Side-chain swaps in a minibinder against the ribonuclease P protein

A phenylalanine on a helix of the target offered its ring to the binder, amid a patch of nonpolar surface rimmed by charged residues. The target was the protein component of ribonuclease P from Gammaproteobacteria, and the binder was a helical miniprotein of 65 residues. Nothing was tested at the bench: the structures and all changes in binding were computed.

Target sequence: MNFPRLARLTLKRDFSFVFEDPCKVSAGSFTILARRNELSHPRLGMAISKKNAKTAVSRNRIKRMVRESFRAHYEQLGDFDIVVLTRRGVMEQSKQQLSMSLEKQWNALVKRCAASLS

Starting binder sequence: GEEELYEETKGIAKRFMGKLNLSDDELDLIEQVFVMMLMLEGVSEDEAEAVFEEYLPRIRAALRQ

A model of the two together, with the target as the first chain:
Amino acid sequence: MNFPRLARLTLKRDFSFVFEDPCKVSAGSFTILARRNELSHPRLGMAISKKNAKTAVSRNRIKRMVRESFRAHYEQLGDFDIVVLTRRGVMEQSKQQLSMSLEKQWNALVKRCAASLS
Amino acid sequence: GEEELYEETKGIAKRFMGKLNLSDDELDLIEQVFVMMLMLEGVSEDEAEAVFEEYLPRIRAALRQ
Repeated sequence: MNFPRLARLTLKRDFSFVFEDPCKVSAGSFTILARRNELSHPRLGMAISKKNAKTAVSRNRIKRMVRESFRAHYEQLGDFDIVVLTRRGVMEQSKQQLSMSLEKQWNALVKRCAASLS
Repeated sequence: GEEELYEETKGIAKRFMGKLNLSDDELDLIEQVFVMMLMLEGVSEDEAEAVFEEYLPRIRAALRQ
């Protein structure tokens, strides 16, 4: 398993924690919601809707892409619980466009959401 | 149940939006959150979408205030 279990949001209460007081980053192909945790590492949850990605194959491709990008930026992401959701039109973008969007959105998350601590 | 989820979704929407009028993108976000929360309780995605449509007028009314 290339994505450690401790780095996953799996329970409803874990998602609710983020949704109660999120920092939102929406300038890209995804909506990313984040909330600082007390775990000394990031965790990732995903909701890839049928409305935005109609086939199971496309949803699994998006999930894999998000996981790979999260893993590549793991050390940068700090102490955030993160939920990634799709935006309308996500399937109209190339793999390269989506990958670049994620990288920019991770950087924006770190800049914007770290500042909310004070 | 359903009423608790409605209250959670309403609170989330108010925190995200803080607005009287929602754009299509903002509604899509709220729907994705609502649907995901129901699915985590074992509701199918199709059922969760139907429940969202039922609750949508209440969500809109709550955000207007």

The binder's I12, V33, M36 and M37 surrounded that phenylalanine, target F19. Below, target residues are always labelled as such, and all others belong to the binder. Each design was made from, and compared with, the best one so far, called the template.

The first design, M36T, replaced a methionine on the second helix that lay against target F15, F19 and A47. Predicted binding was essentially unchanged, so the template stayed. Threonine reached the same residues, suggesting that this patch did not need methionine's length.

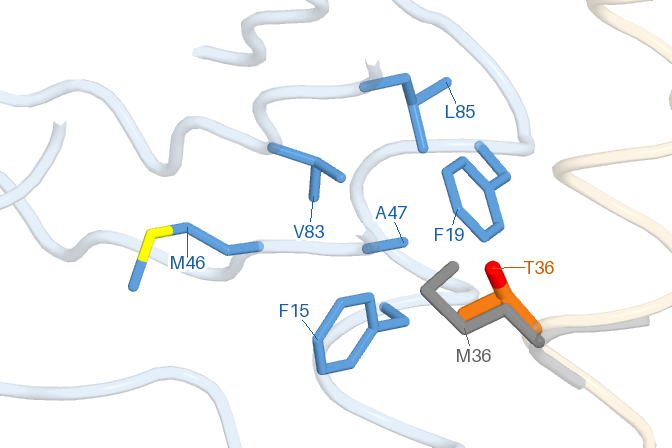
M36T beside target F15, F19 and A47, with the old side chain gray, the new one orange and target residues blue. The close-ups each come from a single predicted structure, whose polar contacts are dashed; the text follows the consensus of the predictions, so the two can differ.

D28E+M36P changed the same methionine and an aspartate that hydrogen-bonded to target N52. The pair was predicted to impair binding. The binder could not be placed reliably, leaving no contacts to interpret. Proline lacks the backbone NH that a helix relies on, making it a plausible but unproven cause.

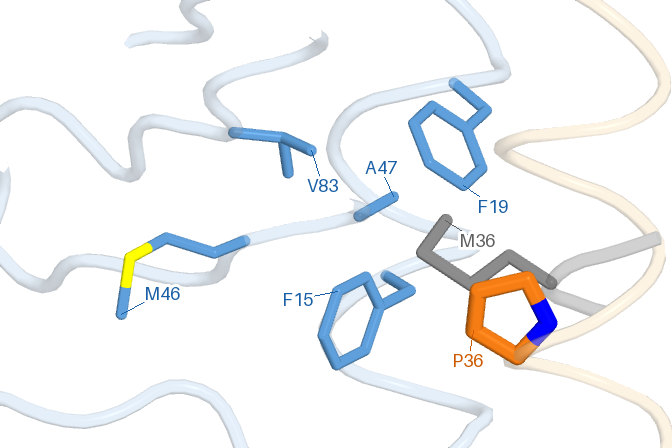
M36P with target F15, F19 and A47.

In F16Y+E54R, the old phenylalanine on the first helix rested on target P22 and L33, while E54 on the third had no lasting contact. Modelled binding held level. Tyrosine kept target P22 and met target K24, and R54 stayed out of the interface. One aromatic ring apparently served about as well as the other.

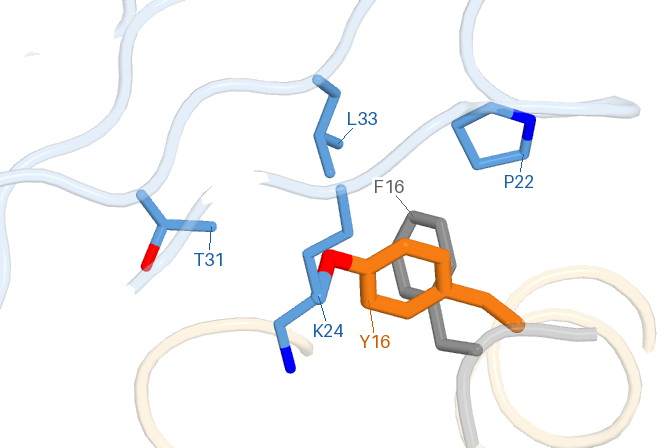
F16Y near target P22, K24 and L33.

E8I+L20D replaced a first-helix glutamate that formed a salt bridge with target K12, and a loop leucine with no steady target partner. This design was predicted to improve binding greatly and became the template. I8 only grazed target S16 and F19, and D20 found no partner, but R15 now leaned on target P22 and F16 on target K24. The first helix may have settled better, although neither swap could be credited alone.

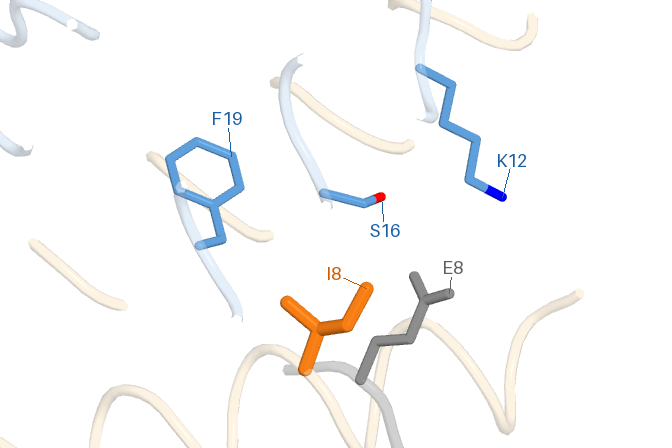
E8I with target K12, S16 and F19.

Next came D28N+M36T. In the template, D28 only brushed target N52, T86 and R88, while M36 still covered target F15, F19 and A47. The swaps were predicted to improve binding, and both were carried forward. N28 hydrogen-bonded to target N52 and the backbone of target T86, and T36 sat against target F15 and A47. An amide can donate hydrogen bonds as a carboxylate cannot, which may have helped, but D28N was not tried alone.

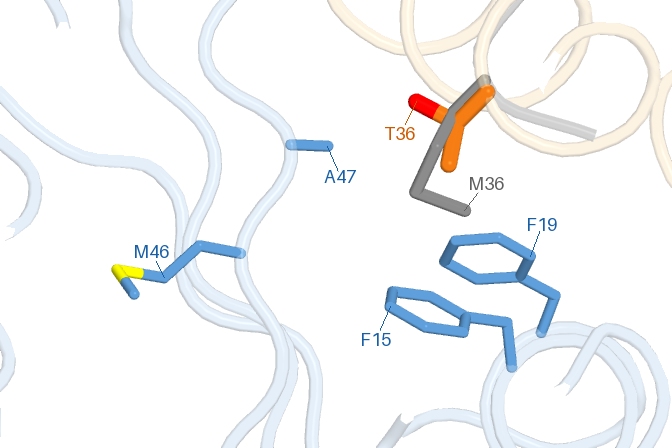
M36T among target F15, F19, M46 and A47.

R15K+F16E altered neighbours on the first helix. R15 lay along target D21 and P22, forming a salt bridge with the former and a hydrogen bond to the latter's backbone, while F16 touched target P22 and K24. Together the swaps were predicted to impair binding. K15 kept only the salt bridge, and E16 paired with target K24 but left target P22. A new charge pair seemingly could not make up for the lost packing and hydrogen bonding.

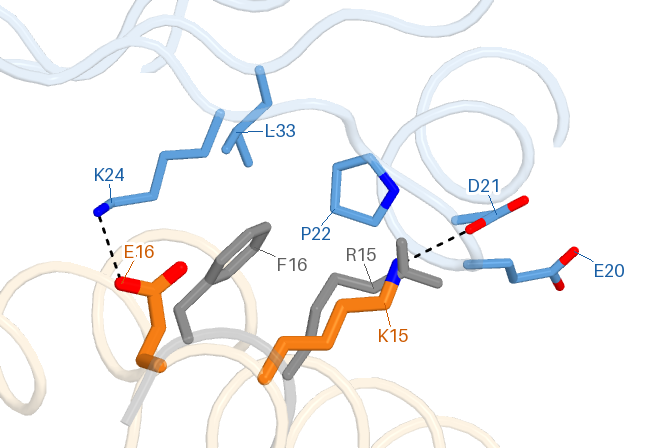
R15K+F16E beside target D21, P22 and K24.

I8H+R15K combined the same arginine swap with replacement of an isoleucine that now touched target F19 and E20. The prediction was for sharply impaired binding. H8 met target S16 instead, K15 touched target P22 without a salt bridge, and F16 lost target P22. The more polar histidine may have shifted how the first helix sat.

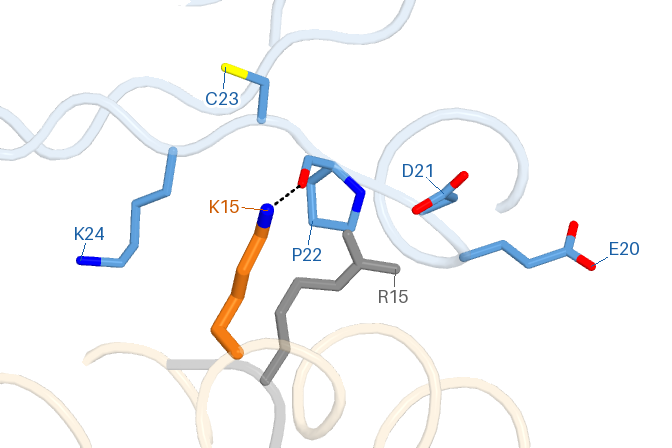
R15K with target E20, D21, P22 and K24.

N28D+E41A removed the amide that bonded to target N52 and T86, along with a glutamate salt-bridged to target K12. Binding was predicted to stay about the same. D28 made only glancing contacts and A41 no steady ones, while T36 regained target F19. These polar links may have been worth little in competition with water, or opposing effects may have cancelled.

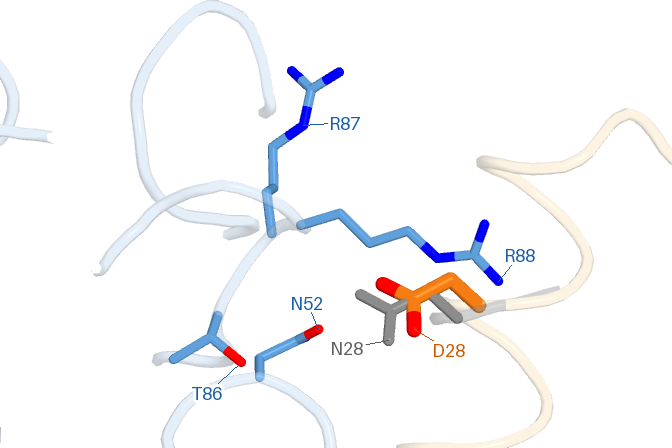
N28D near target N52, T86, R87 and R88.

R15K was then made alone, at the arginine lying on target D21 and P22. It had no appreciable effect on predicted binding. Lysine preserved both the salt bridge and the backbone hydrogen bond, so either positive residue seemed adequate. This pointed to F16E and I8H, alone or in concert with the lysine, as the likelier causes of the earlier losses.

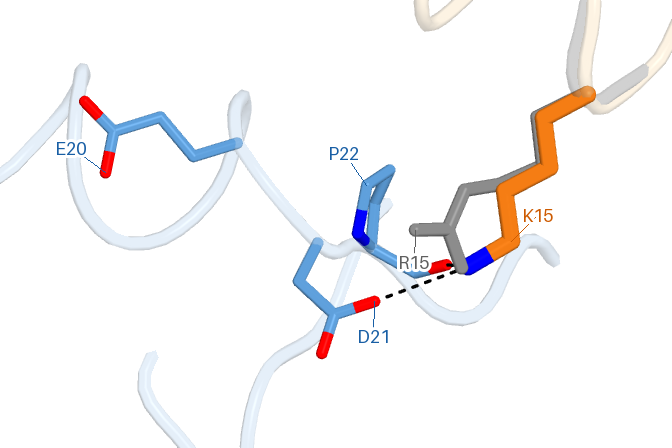
R15K beside target E20, D21 and P22.

F16A took away the ring that rested on target P22 and K24. This single swap was predicted to impair binding severely. Alanine scarcely reached target K24, and R15 and N28 lost their hydrogen bonds to the target backbone. The ring probably both buried nonpolar surface and held nearby contacts in register.

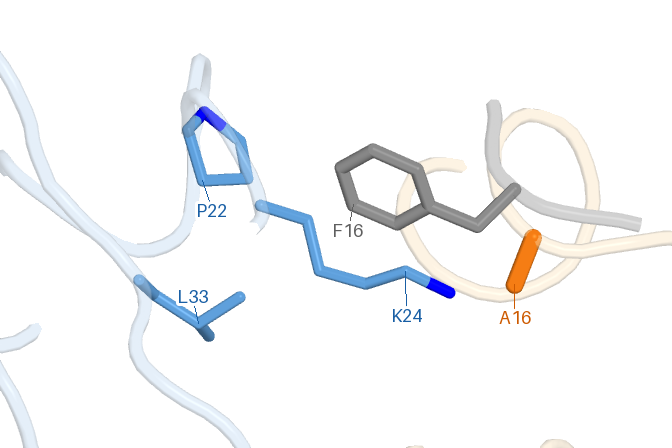
F16A with target P22, K24 and L33.

In I12R+T36K, the isoleucine had lain on target F19 and the threonine on target F15 and A47. Modelled binding was greatly impaired. R12 and K36 hydrogen-bonded to the backbone of target F19 and M46, respectively, but I8 came away from target F19 and E20. Burying charges in this nonpolar patch likely cost more than the new bonds returned, though each swap's share was unknown.

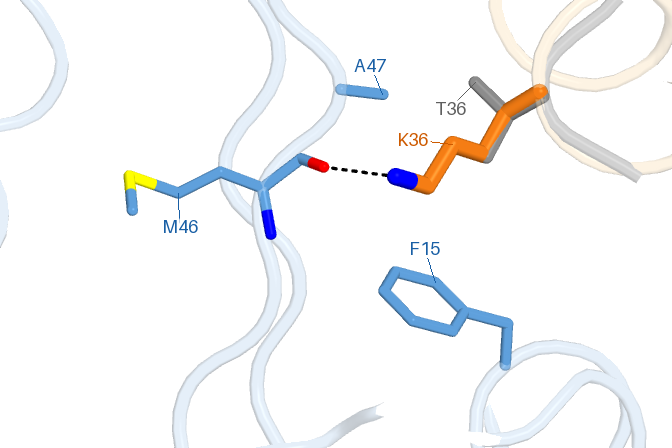
T36K beside target F15, M46 and A47.

D25A replaced a second-helix aspartate that formed a salt bridge with target R87. It was predicted to impair binding. Alanine had no lasting contact, and N28 lost its bond to the backbone of target T86. The charge pair probably helped fasten this end of the helix.

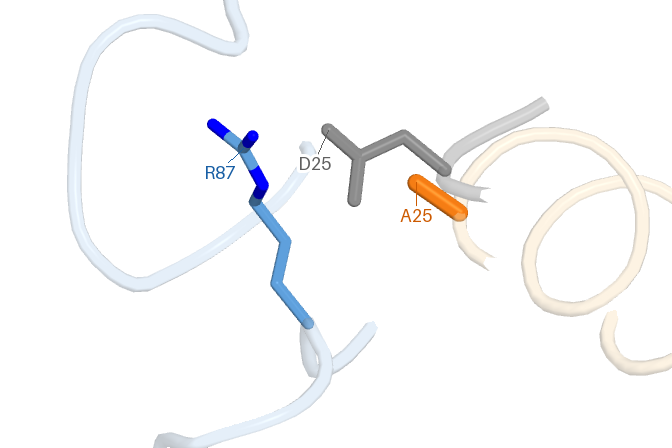
D25A next to target R87.

I8Y+D25Y changed that same aspartate and the isoleucine against target F19 and E20. The two tyrosines were predicted to impair binding strongly. Y25 lay on target R87 and hydrogen-bonded to target T31, Y8 turned to target K12, and both R15 and F16 lost interactions with target P22. A disturbed first helix may have compounded the missing salt bridge.

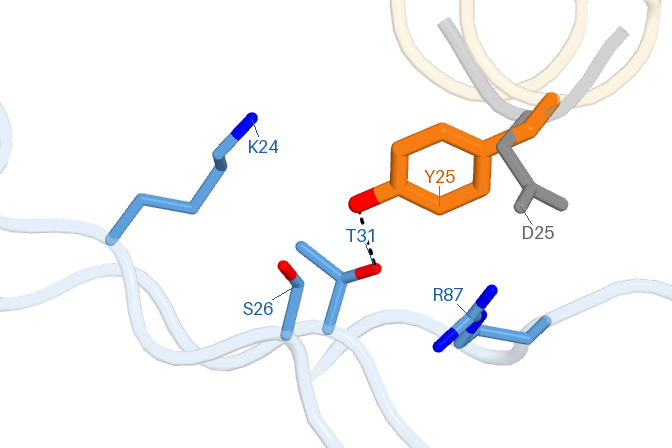
D25Y among target K24, S26, T31 and R87.

N28E+T36P exchanged the asparagine bonded to target N52 and T86 and the threonine against target F15 and A47. Predicted binding was heavily impaired. E28 bonded to the backbone of target R88 instead, and P36 kept only target A47. Helix strain was again a reasonable suspect, but this proline never appeared without E28.

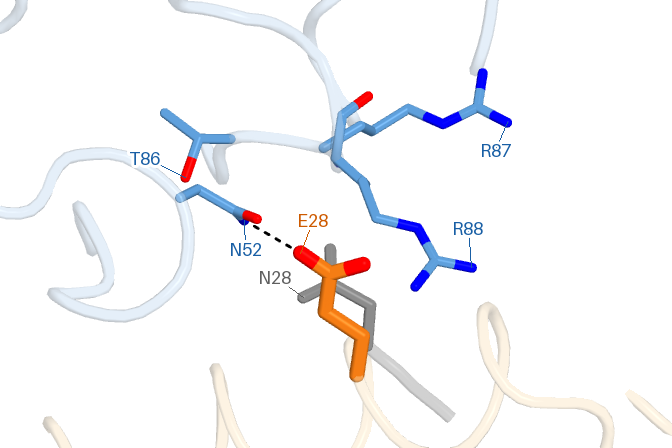
N28E with target N52, T86 and R88.

E49R reversed the charge of a third-helix residue that just skimmed target K51. The swap was predicted to be neutral. Arginine likewise only skimmed target S49 and K51, suggesting a position too peripheral for its charge to matter much.

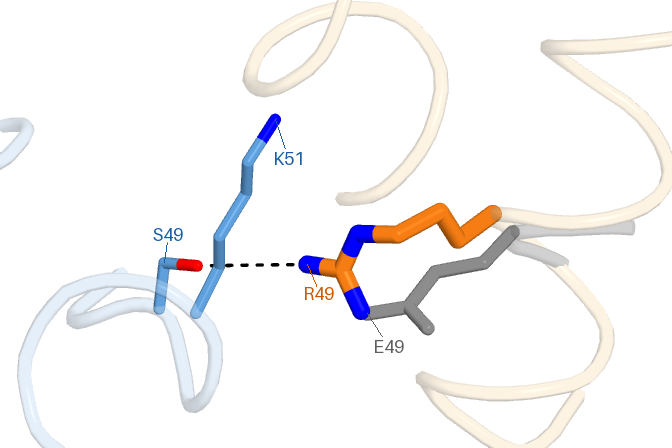
E49R near target S49 and K51.

L5A shortened a first-helix leucine that had no steady contact with the target. It was predicted to improve binding, and this design became the template. Alanine stayed clear of the target too. Elsewhere, I8 traded target E20 for target S16, L29 met target T31, N28 traded its bond to target T86 for contact with target R88, and E4 no longer sat near the like-charged target E20. A small repositioning may have eased that repulsion, but no direct contact explained the gain.

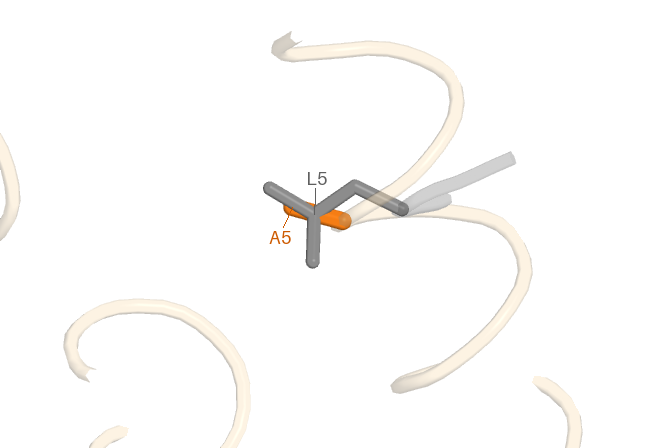
L5A, with no target residue close enough to be drawn.

N28Q lengthened the amide that hydrogen-bonded to target N52 and leaned on target R88. Computed binding hardly moved. Glutamine kept the first bond and reached the backbone of target R88, so there appeared to be room for either amide.

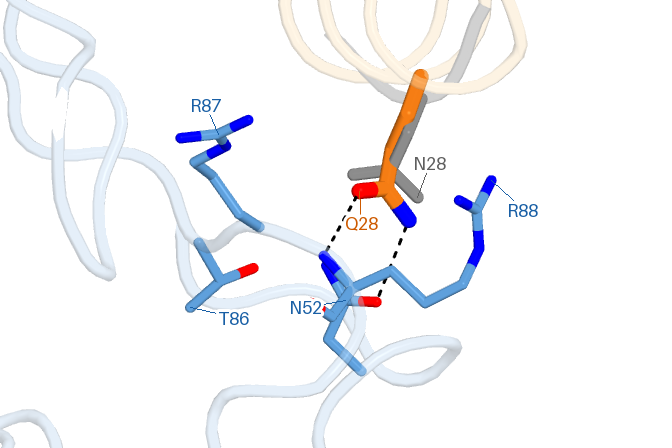
N28Q beside target N52, T86 and R88.

N28T+L29S replaced that asparagine and the adjacent leucine, which rested on target T31. These swaps were predicted to impair binding. T28 barely reached target N52 and T86, and S29 only brushed target T31 and L85. Both side chains may have been too short, and new contacts from Q32 and E53 evidently did not compensate.

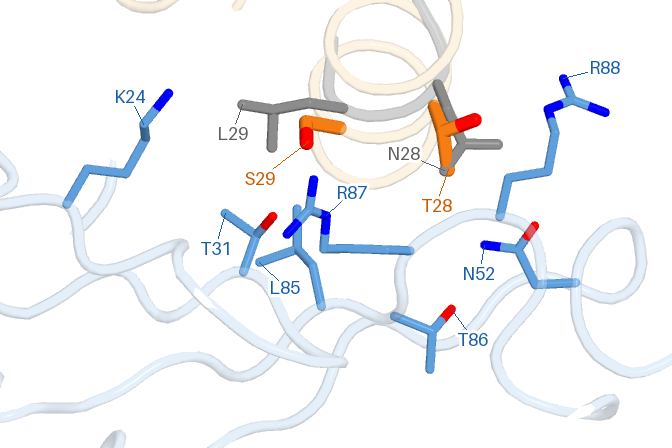
N28T+L29S with target T31, N52, L85 and T86.

The best design overall was the template produced by L5A, which carried L5A+E8I+L20D+D28N+M36T relative to the start. It was predicted to bind far better than the starting binder, and its interface was modelled with confidence.

Final binder sequence: GEEEAYEITKGIAKRFMGKDNLSDDELNLIEQVFVTMLMLEGVSEDEAEAVFEEYLPRIRAALRQ

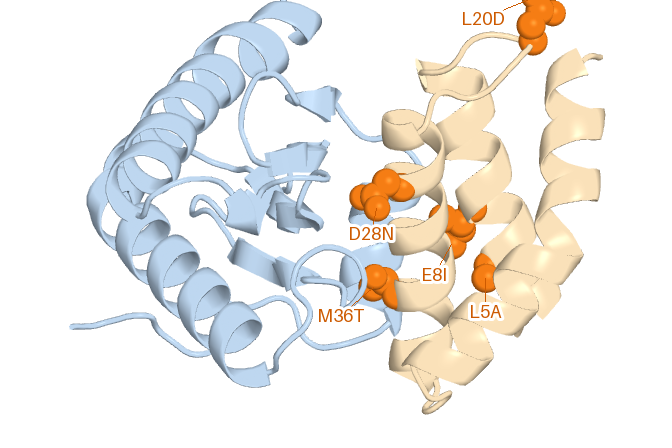
The whole final complex, with the target pale blue, the binder pale orange and side chains that differ from the start as orange spheres.

Taken together, the predictions favored uncharged, largely nonpolar cover over target F15, F19 and A47, supplied by I8, I12, V33, T36, M37 and L40, with methionine also acceptable at position 36. They favored an aromatic ring at binder position 16 against target P22 and K24, arginine or lysine at 15 for target D21, and aspartate at 25 for target R87. Either amide suited position 28, and alanine was preferred to leucine at 5. Q32, hydrogen-bonded to target T86, and E31 and E45, against target K51 and K50 respectively, also formed part of the interface, but like V33, M37 and L40 they were never varied.

The predictions most clearly disfavored removing the ring at binder position 16 or the acid at 25. On the weaker evidence of paired swaps, they also argued against positive charges at 12 and 36, histidine or tyrosine at 8, proline within the second helix, and short polar side chains at 28 and 29 together.